# Minibinder mutations at the surface of an HTH merR-type protein

The target was an HTH merR-type domain-containing protein.

Target sequence: MLDPGSNRELPPIPAKRYFTIGEVSELCDVKPHVLRYWETEFPSLEPVKRRGNRRYYQRHDVLMVRQIRGLLYEQGYTIGGARLRLEGDGAKSESALSNQIIKQVRMELEEVLQLLRR

Starting minibinder sequence: HKEEEEKKEKDKKEAEETIEFLHPAISKGEITKKYAEMLLNVAKKSSLEVKKALLNILNLFLSLNPELEDVVEETQKEVEAAQ

Co-folded model of the target and the binder:
């Protein structure tokens, strides 16, 4: 009856800059070895290496992981299909990521305005 | 205390005007250090809820513009100090 794996039931993403793979695993309900595999299959998913060569995700990467999760697990895409969906605009993998980020920023700005107007 | 309430309302109105000014530029993808600093200034004068929302925005900015790290870090400190 319950469907605990849906994106709607995932916890709020904390207001911080960098996330470890373990934190992303918990925030997105995706096991770390799956995240490493997605790094090889999705060029837009590009965690940074920091001190000690440890892999860190940024907030936009967490949003991308959630999008990938929804495509694969909720909408039934194959890996190749999800890649094409995310890269459907060609040389635009950076452009598509930027547009996704800008869309999210726009939504967050509207939330700020609602808070200020209350 | 009356003057303090008027200052808070003035700060809130100024914050709203700043966000309304920035909204179209940011929506078109202009993610500059100047605009990030304007958001930080709003956060300094705003409630915890607004500070957190602005920090979320600034973390997204950082992914597009890495020179914003200092602004994001300072905003993080504002959130932590207000908790």
């Amino acid at each position: 009856m319950l469907d605990p794996g849906s994106n709607r039931e995932l916890p709020p993403i904390p207001a911080k800059r960098y996330f470890t793979i373990g934190e992303v695993s918990e925030l997105c309900d995706v096991k770390p070895h799956v995240l490493r595999y997605w790094e090889t299959e999705f060029p837009s998913l590009e965690p940074v290496k920091r001190r000690g060569n440890r892999r860190y995700y940024q907030r936009h990467d967490v949003l991308m992981v959630r999008q990938i999760r929804g495509l694969l697990y909720e909408q039934g895409y194959t890996i190749g299909g999800a890649r094409l969906r995310l890269e459907g605009d060609g040389a635009k993998s950076e452009s598509a990521l930027s547009n996704q980020i800008i869309k999210q920023v726009r939504m967050e700005l509207e939330e700020v305005l609602q808070l200020l107007r209350r | 205390h009356k003057e303090e309430e008027e200052k808070k309302e003035k700060d809130k109105k100024e914050a709203e005007e700043t966000i309304e000014f920035l909204h179209p530029a940011i929506s078109k993808g202009e993610i500059t250090k100047k605009y990030a600093e304007m958001l930080l200034n709003v956060a300094k004068k705003s409630s915890l809820e607004v500070k957190k929302a602005l920090l979320n925005i600034l973390n997204l900015f950082l992914s597009l513009n890495p020179e914003l790290e200092d602004v994001v870090e300072e905003t993080q400190k504002e959130v932590e100090a207000a908790q």

All structures and binding effects described here were predicted by computation, and none was measured.

## Design 1: I26F/N56W

I'd call I26F/N56W a predicted loser for binding the target. The binder's I26 had rested against target V105 and L109, while its N56 hydrogen-bonded to target R59. With larger aromatic side chains at both positions, the binder could not be placed reliably, so crowding is only a possible explanation. The starting design remained the parent sequence, meaning the best so far and the base for the next mutations.

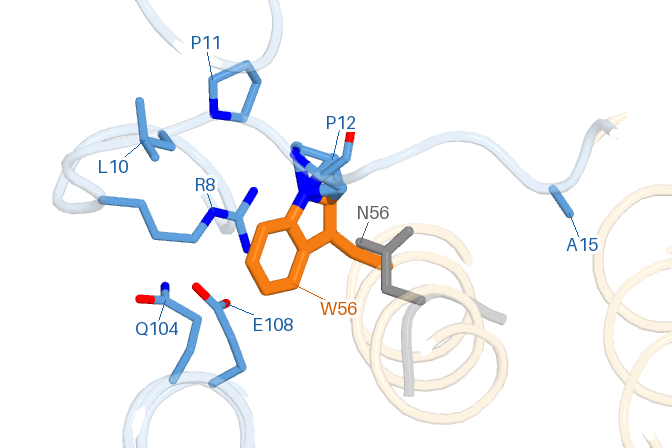
N56W, with the old side chain in gray, the new one in orange, and target residues including P12, A15, Q104 and E108 in blue. These views use one predicted model apiece and draw its polar contacts as dashes; the text goes by what most predictions agree on, which may be fewer bonds.

## Design 2: A15G

The short version for A15G: likely better binding. The binder's alanine had leaned on target L116, which glycine only grazed. Elsewhere, binder E20 reached target L113, binder N59 met target R17, and binder S63 gained a hydrogen bond to target H60, although binder I31 left target I102. Removing a methyl group may have let the binder settle differently, but the local contact alone did not explain the gain. A15G was carried forward.

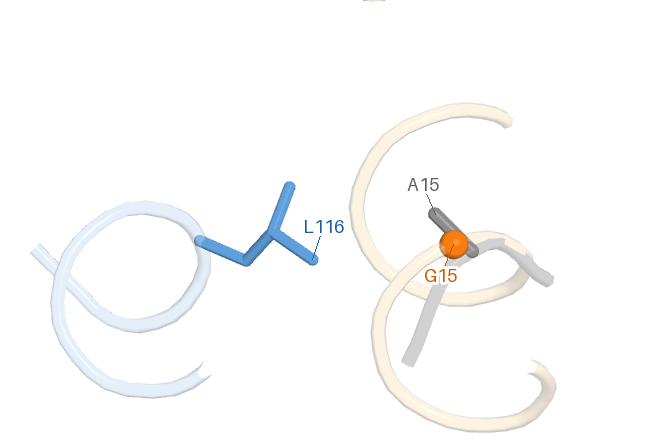
The binder's A15G mutation beside target L116.

## Design 3: G15L/K52Y

With G15L/K52Y included, the binder was predicted to track the parent sequence closely. Leucine restored fuller contact with target L116, and tyrosine sat against target A15 as lysine had. Meanwhile, binder I19 lost target L109 and binder N59 lost target R59. Binder position 15 apparently had room for a large side chain, which argues against a simple rule that smaller is better there. Neither mutation was kept.

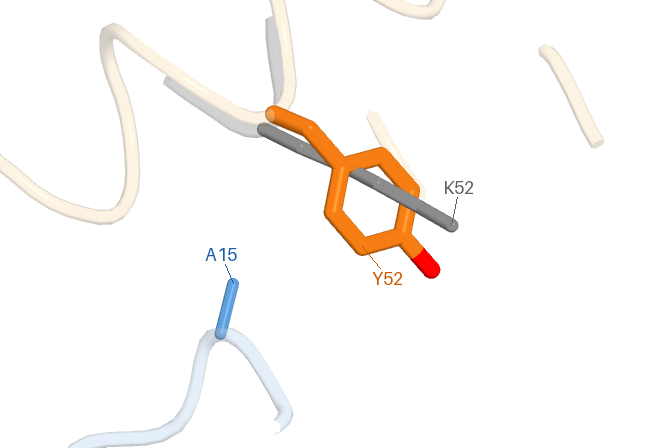
The binder's K52Y mutation beside target A15.

## Design 4: L55M/I57V

I'd call L55M/I57V neutral for predicted binding. Methionine took over leucine's contact with target A15, and valine still reached target E108 and L109 despite being a carbon smaller than isoleucine. Binder L60 picked up target E108, while binder V50 let go of target L115. These conservative hydrophobic swaps seemed to do the same job as the originals, and the parent sequence stayed as it was.

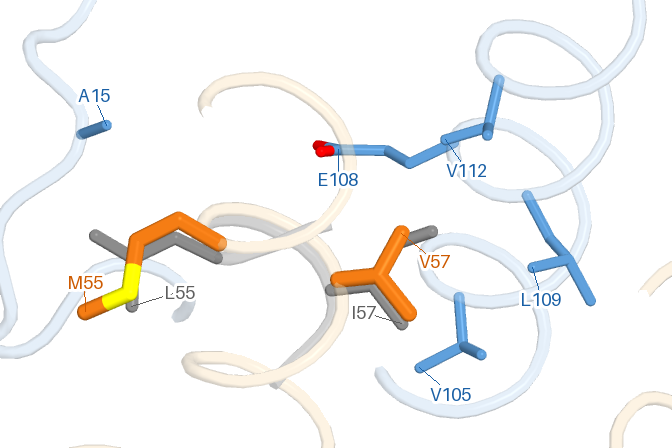
L55M/I57V with target A15, V105, E108, L109 and V112.

## Design 5: Q76K

The short version for Q76K: likely worse binding. Glutamine, on the binder's fourth helix, had only brushed target A15, K16 and R17, and lysine found no lasting partner. Binder L55 and N56 also lost target A15, and binder H23 lost target L109. A positive charge near the target's K16 and R17 may have been repelled, disturbing the fit around that loop. The mutation was dropped.

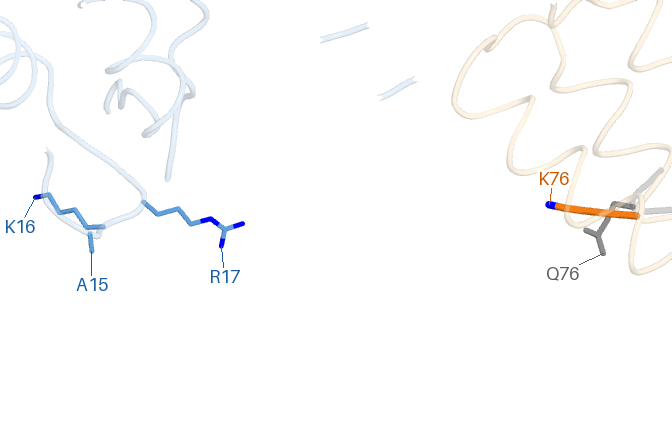
Q76K near target A15, K16 and R17.

## Design 6: L60V/L62Q

As long as it carried L60V/L62Q, the binder was expected to underperform the parent sequence. Its L60, on the third helix, had nestled among target R59, H60, I101, Q104 and V105, whereas the shorter valine reached only I101 and V105. Glutamine at binder position 62 failed to hold leucine's contact with target R17. Both mutations thinned the interface, so either could have been responsible, and neither was kept.

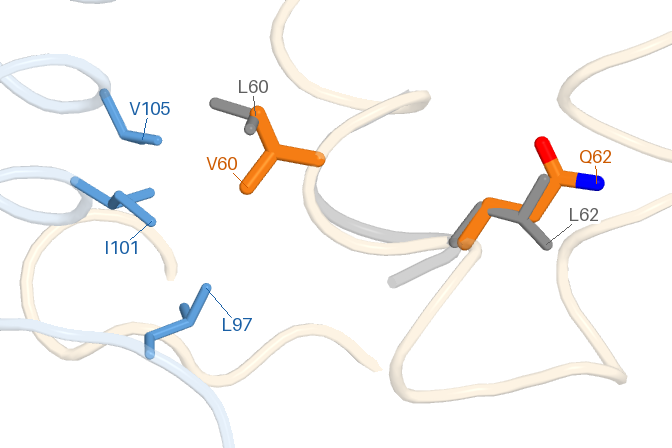
L60V/L62Q with target L97, I101 and V105, with the old binder superimposed on the new pose.

## Design 7: L55F

I'd call L55F neutral for binding the target, going by the prediction. Phenylalanine preserved leucine's contact with target A15 and extended to target K16, while binder N59 lost touch with target R59. The target loop seemed able to accommodate a ring here without rewarding it, and the parent sequence kept its leucine.

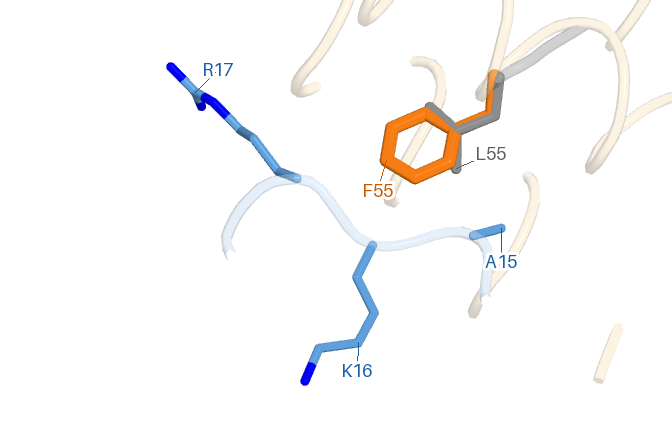
L55F alongside target A15, K16 and R17.

## Design 8: A53F

The short version for A53F: likely no change in binding. Alanine had scarcely reached target V112 and L115, whereas phenylalanine lay against both and against target E111. Elsewhere, binder E20 lost target L113. Covering hydrophobic surface with a ring often helps, but here the extra contact brought no predicted advantage, and the mutation was left behind.

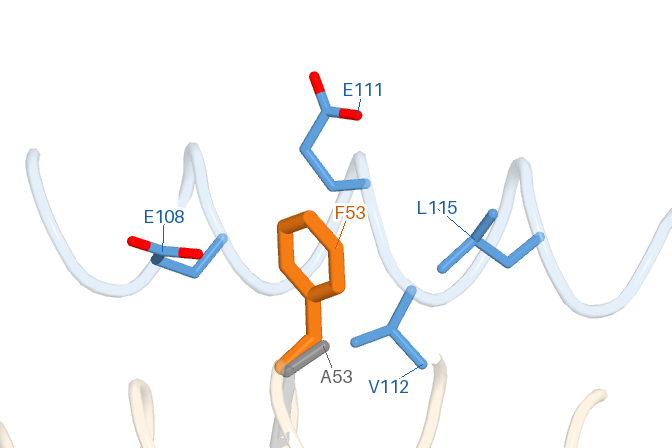
A53F with target E108, E111, V112 and L115.

## Design 9: G29W/L60Y

With G29W/L60Y included, the binder was predicted to fall far short of the parent sequence. Its G29, in a loop, had lightly touched target I102, and its L60 had fitted between the target helices bearing R59 and V105. No trustworthy arrangement of the complex emerged afterward. Tryptophan may have strained a loop that needed glycine's flexibility, or tyrosine may have overfilled leucine's site. Both were discarded.

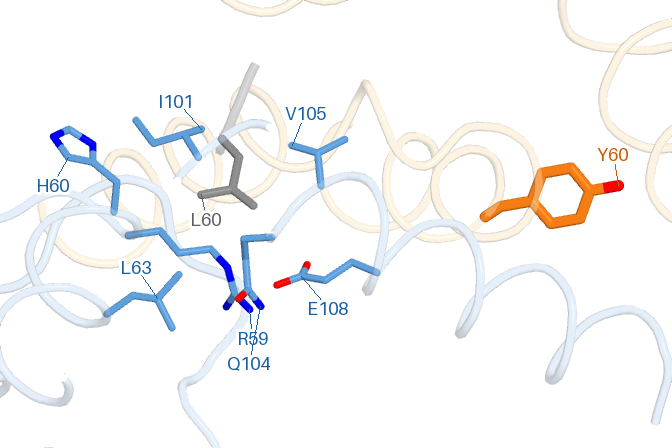
L60Y overlaid on the earlier design's pose, among target R59, H60, L63, I101, Q104, V105 and E108.

## Design 10: L60I

I'd call L60I a predicted loser by a wide margin. Isoleucine kept target Q104 and V105 but gave up R59, H60 and I101. The whole binder shifted: its N56 gained a hydrogen bond to target E108, while its first helix lost contacts with target R106 and L113. Isoleucine has the same atoms as leucine but branches closer to the backbone, so this lone mutation suggested that the site was sensitive to shape. Leucine stayed.

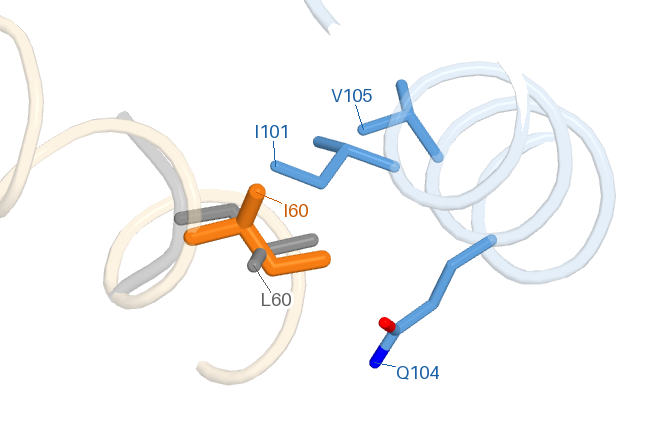
L60I with target I101, Q104 and V105, with the old binder superimposed on the new pose.

## Design 11: I26F/S63D

The short version for I26F/S63D: likely worse binding. Phenylalanine touched target L109 just as isoleucine had. Aspartate, however, lost serine's hydrogen bond to target H60 and only skimmed target I101. Binder L60 also lost target H60, and binder N56 no longer rested against target A15 and R59. The missing hydrogen bond was a plausible cause, but I26F had also featured in the unfavorable first design and could share the blame. Neither mutation advanced.

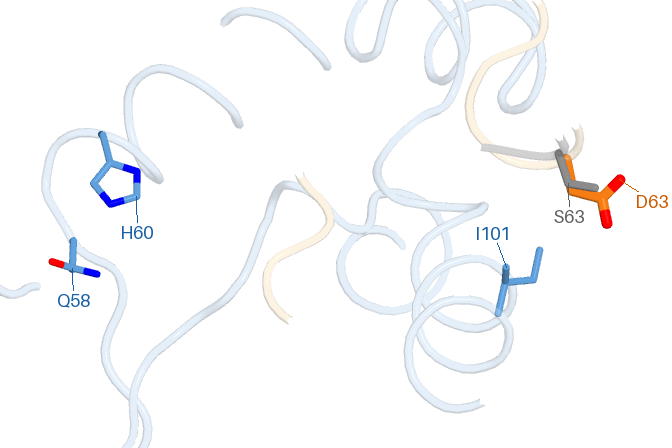
S63D near target Q58, H60 and I101.

## Design 12: K12R/N59Y

As long as K12R/N59Y was included, the binder was predicted to outbind the parent sequence by a large margin. Arginine stayed against target L116 and hydrogen-bonded to its backbone, where lysine had bonded to the backbone of target R118. Binder N59 had touched target R17 and R59 and bonded to the backbone of target K16. Tyrosine instead lay along target A15, K16 and R17, bonding to the R17 backbone.

A broad ring with a polar tip plausibly suited this loop, which offered both carbon surface and backbone partners, though the mutations were not tested separately. Binder I19 lost target V112 along the way. Both mutations entered the parent sequence.

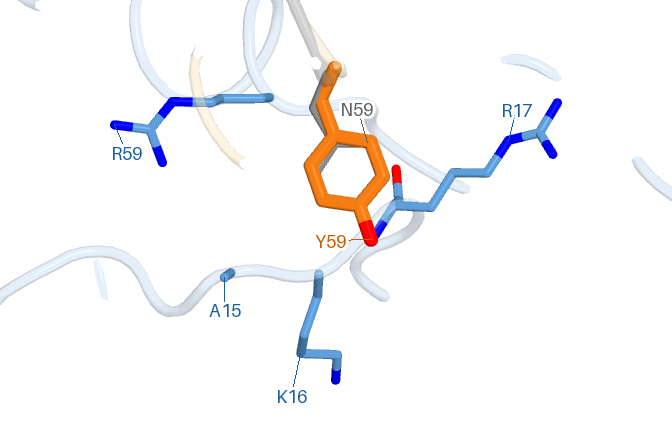
N59Y with target A15, K16, R17 and R59.

## Design 13: Y59N/L62F

I'd call Y59N/L62F a heavy loser for predicted binding. The restored asparagine still touched target A15, K16 and R17, hydrogen-bonding to R17 and the A15 backbone. Phenylalanine kept leucine's contact with target R17 and added target Y18. Farther away, binder E49 gained a salt bridge to target R118, while the binder's first helix traded several contacts.

Those changes did not readily explain so large a drop. The result fitted a valuable role for binder Y59, but L62F could also have hurt. The parent sequence was unchanged.

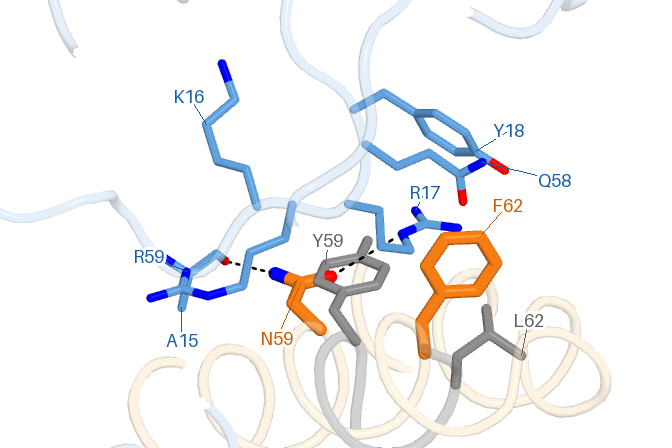
Y59N/L62F with target A15, K16, R17, Y18, Q58 and R59.

## Design 14: N56F/I57K

The short version for N56F/I57K: likely much worse binding. Binder N56 had touched target A15 and hydrogen-bonded to target R59, and binder I57 had sat against target E108 and L109. The new complex was too uncertain for its contacts to be read. Phenylalanine cannot supply asparagine's hydrogen bond, and lysine would bring a charge up against the hydrophobic target L109, so either might have been costly. Neither was retained.

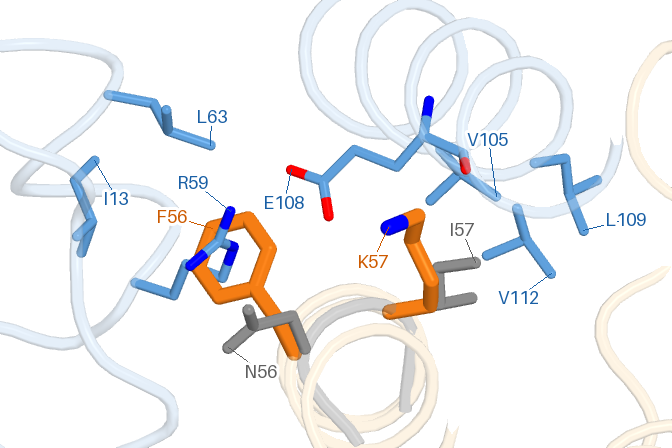
N56F/I57K overlaid on the earlier design's pose, with target residues including R59, L63, E108 and L109.

## Design 15: L60S

With L60S in place, the binder was expected to trail far behind the parent sequence. Serine made a hydrogen bond to target R59 but surrendered leucine's close fit among target R59, H60, I101, Q104 and V105. Among other changes, binder Y59 lost its bond to the target R17 backbone, and binder E49 gained a salt bridge to target R118. The new polar contacts apparently could not replace a well-buried hydrophobic side chain, so leucine remained.

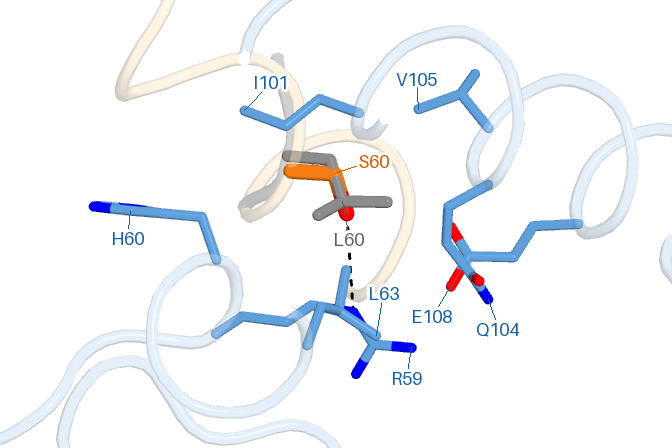
L60S among target R59, H60, L63, I101, Q104, V105 and E108.

## Design 16: E16I/H23I

I'd call E16I/H23I a predicted draw with the parent sequence. At binder position 16, isoleucine gave up the salt bridge to target R117 but kept touching L116 and R117 and added L113. At position 23, it lost histidine's hydrogen bond to target E110 while lying against R106, L109 and E110. Extra hydrophobic contact, including binder I19 with target V112, may have offset the polar losses. The pair was not adopted.

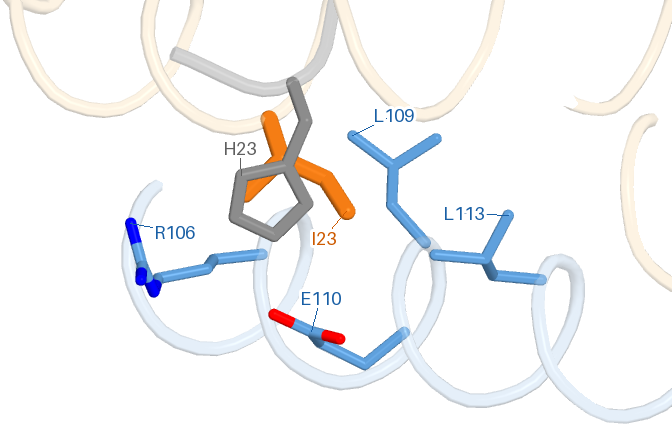
H23I with target R106, L109, E110 and L113.

## Design 17: E16Y/S27E

The short version for E16Y/S27E: likely better binding. Tyrosine spread across target L113, L116 and R117, replacing glutamate's salt bridge to R117. The new E27 touched target R106 as serine had, perhaps with some charge attraction, though no salt bridge appeared. Binder I26 gained target V105, and binder L60 gained target L63 and E108.

Closer packing may have outweighed the losses, which included binder E20's salt bridge to target R117 and binder H23's hydrogen bond to target E110. Neither mutation could be credited alone, and both were carried forward.

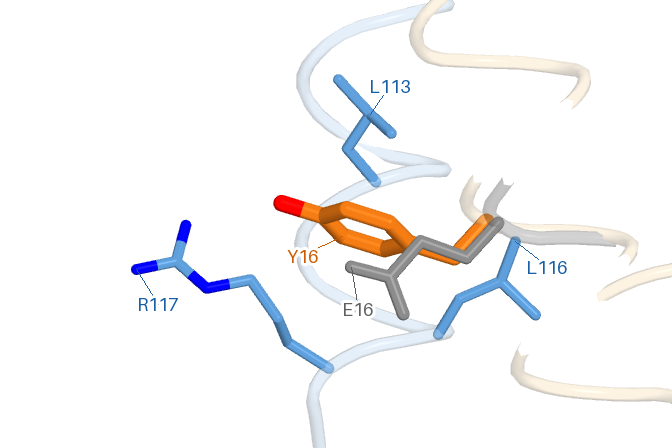
E16Y beside target L113, L116 and R117.

## Design 18: I19M/L60T

As long as it carried I19M/L60T, the binder was predicted to underperform the parent sequence badly. Its I19 had spanned target L109, V112 and L113, but methionine held only V112. Threonine kept only target V105 from leucine's broad set of neighbors. Being small, polar and branched near the backbone, it combined features of earlier unfavorable replacements at binder position 60, although I19M may have contributed too. Both were set aside.

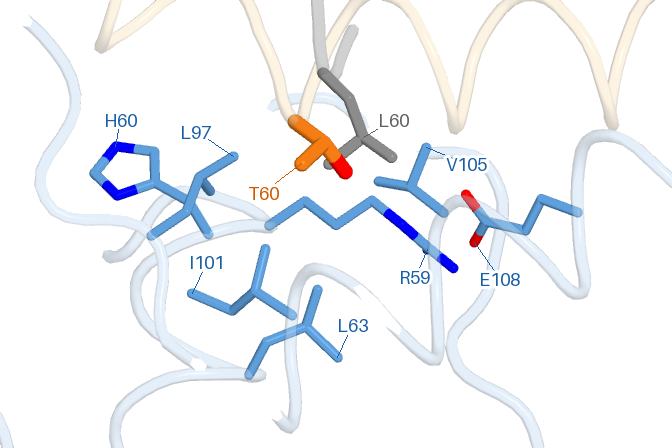
L60T with target R59, H60, L63, L97, I101, V105 and E108.

## Design 19: F61K

I'd call F61K a major loser for predicted binding. Lysine still touched target V105, as phenylalanine had, but binder I26 lost that residue, binder L60 lost target H60, and binder R12 lost its bond to the target L116 backbone. Binder Y59 did gain target R59. Placing a charge against a hydrophobic patch was probably costly, and the ring may also have braced its neighbors. The parent sequence kept F61.

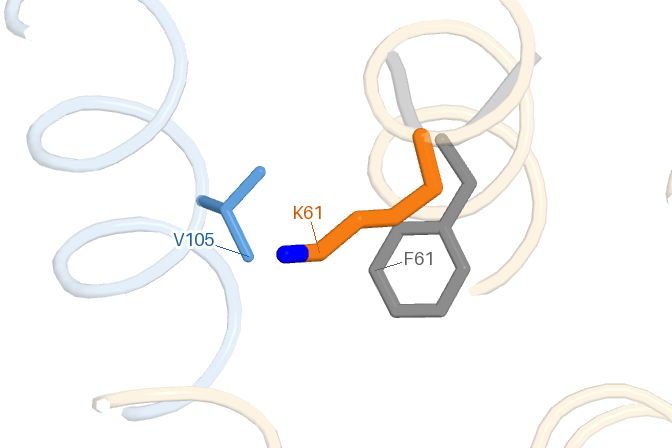
F61K beside target V105.

## The best design overall

Design 17 finished on top. It carried K12R/A15G/E16Y/S27E/N59Y relative to the start and was predicted to bind far better, with a confidently modelled interface.

Final sequence: HKEEEEKKEKDRKEGYETIEFLHPAIEKGEITKKYAEMLLNVAKKSSLEVKKALLNILYLFLSLNPELEDVVEETQKEVEAAQ

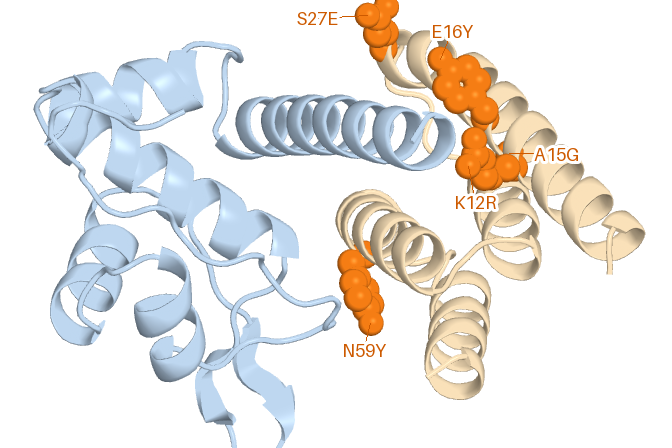
The whole final complex, with the target in pale blue, the binder in pale orange, and side chains that differ from the start as orange spheres.

## What this target wants from a binder

The predictions favored hydrophobic coverage of the target helix running from I101 to L116. Binder I19 and I26 supplied it from the first helix, and V50, L54, I57, L60, F61 and L64 from the third. The clearest preference was for leucine at binder position 60, between two target helices. Isoleucine and serine each did much worse on their own, and paired mutations involving valine, threonine or tyrosine also lost. Next door at position 61, phenylalanine was strongly preferred to lysine.

Around that core, the favored design placed binder Y59 along the target's A15 to R17 loop and binder Y16 over target L113, L116 and R117. These tyrosines arrived with R12 and E27 respectively, so the evidence supported them as pairs. Small polar side chains at binder N56 and S63 provided hydrogen bonds to target R59 and H60. Glycine beat alanine at binder position 15, though leucine was tolerated there alongside K52Y.

The predictions argued against lysine facing the target's hydrophobic helix or its positively charged loop, and against combinations that removed the hydrogen bonds of binder N56 or S63. Larger side chains at binder positions 52, 53 and 55 fitted but brought no predicted gain, so added contact alone was no reason to keep a mutation.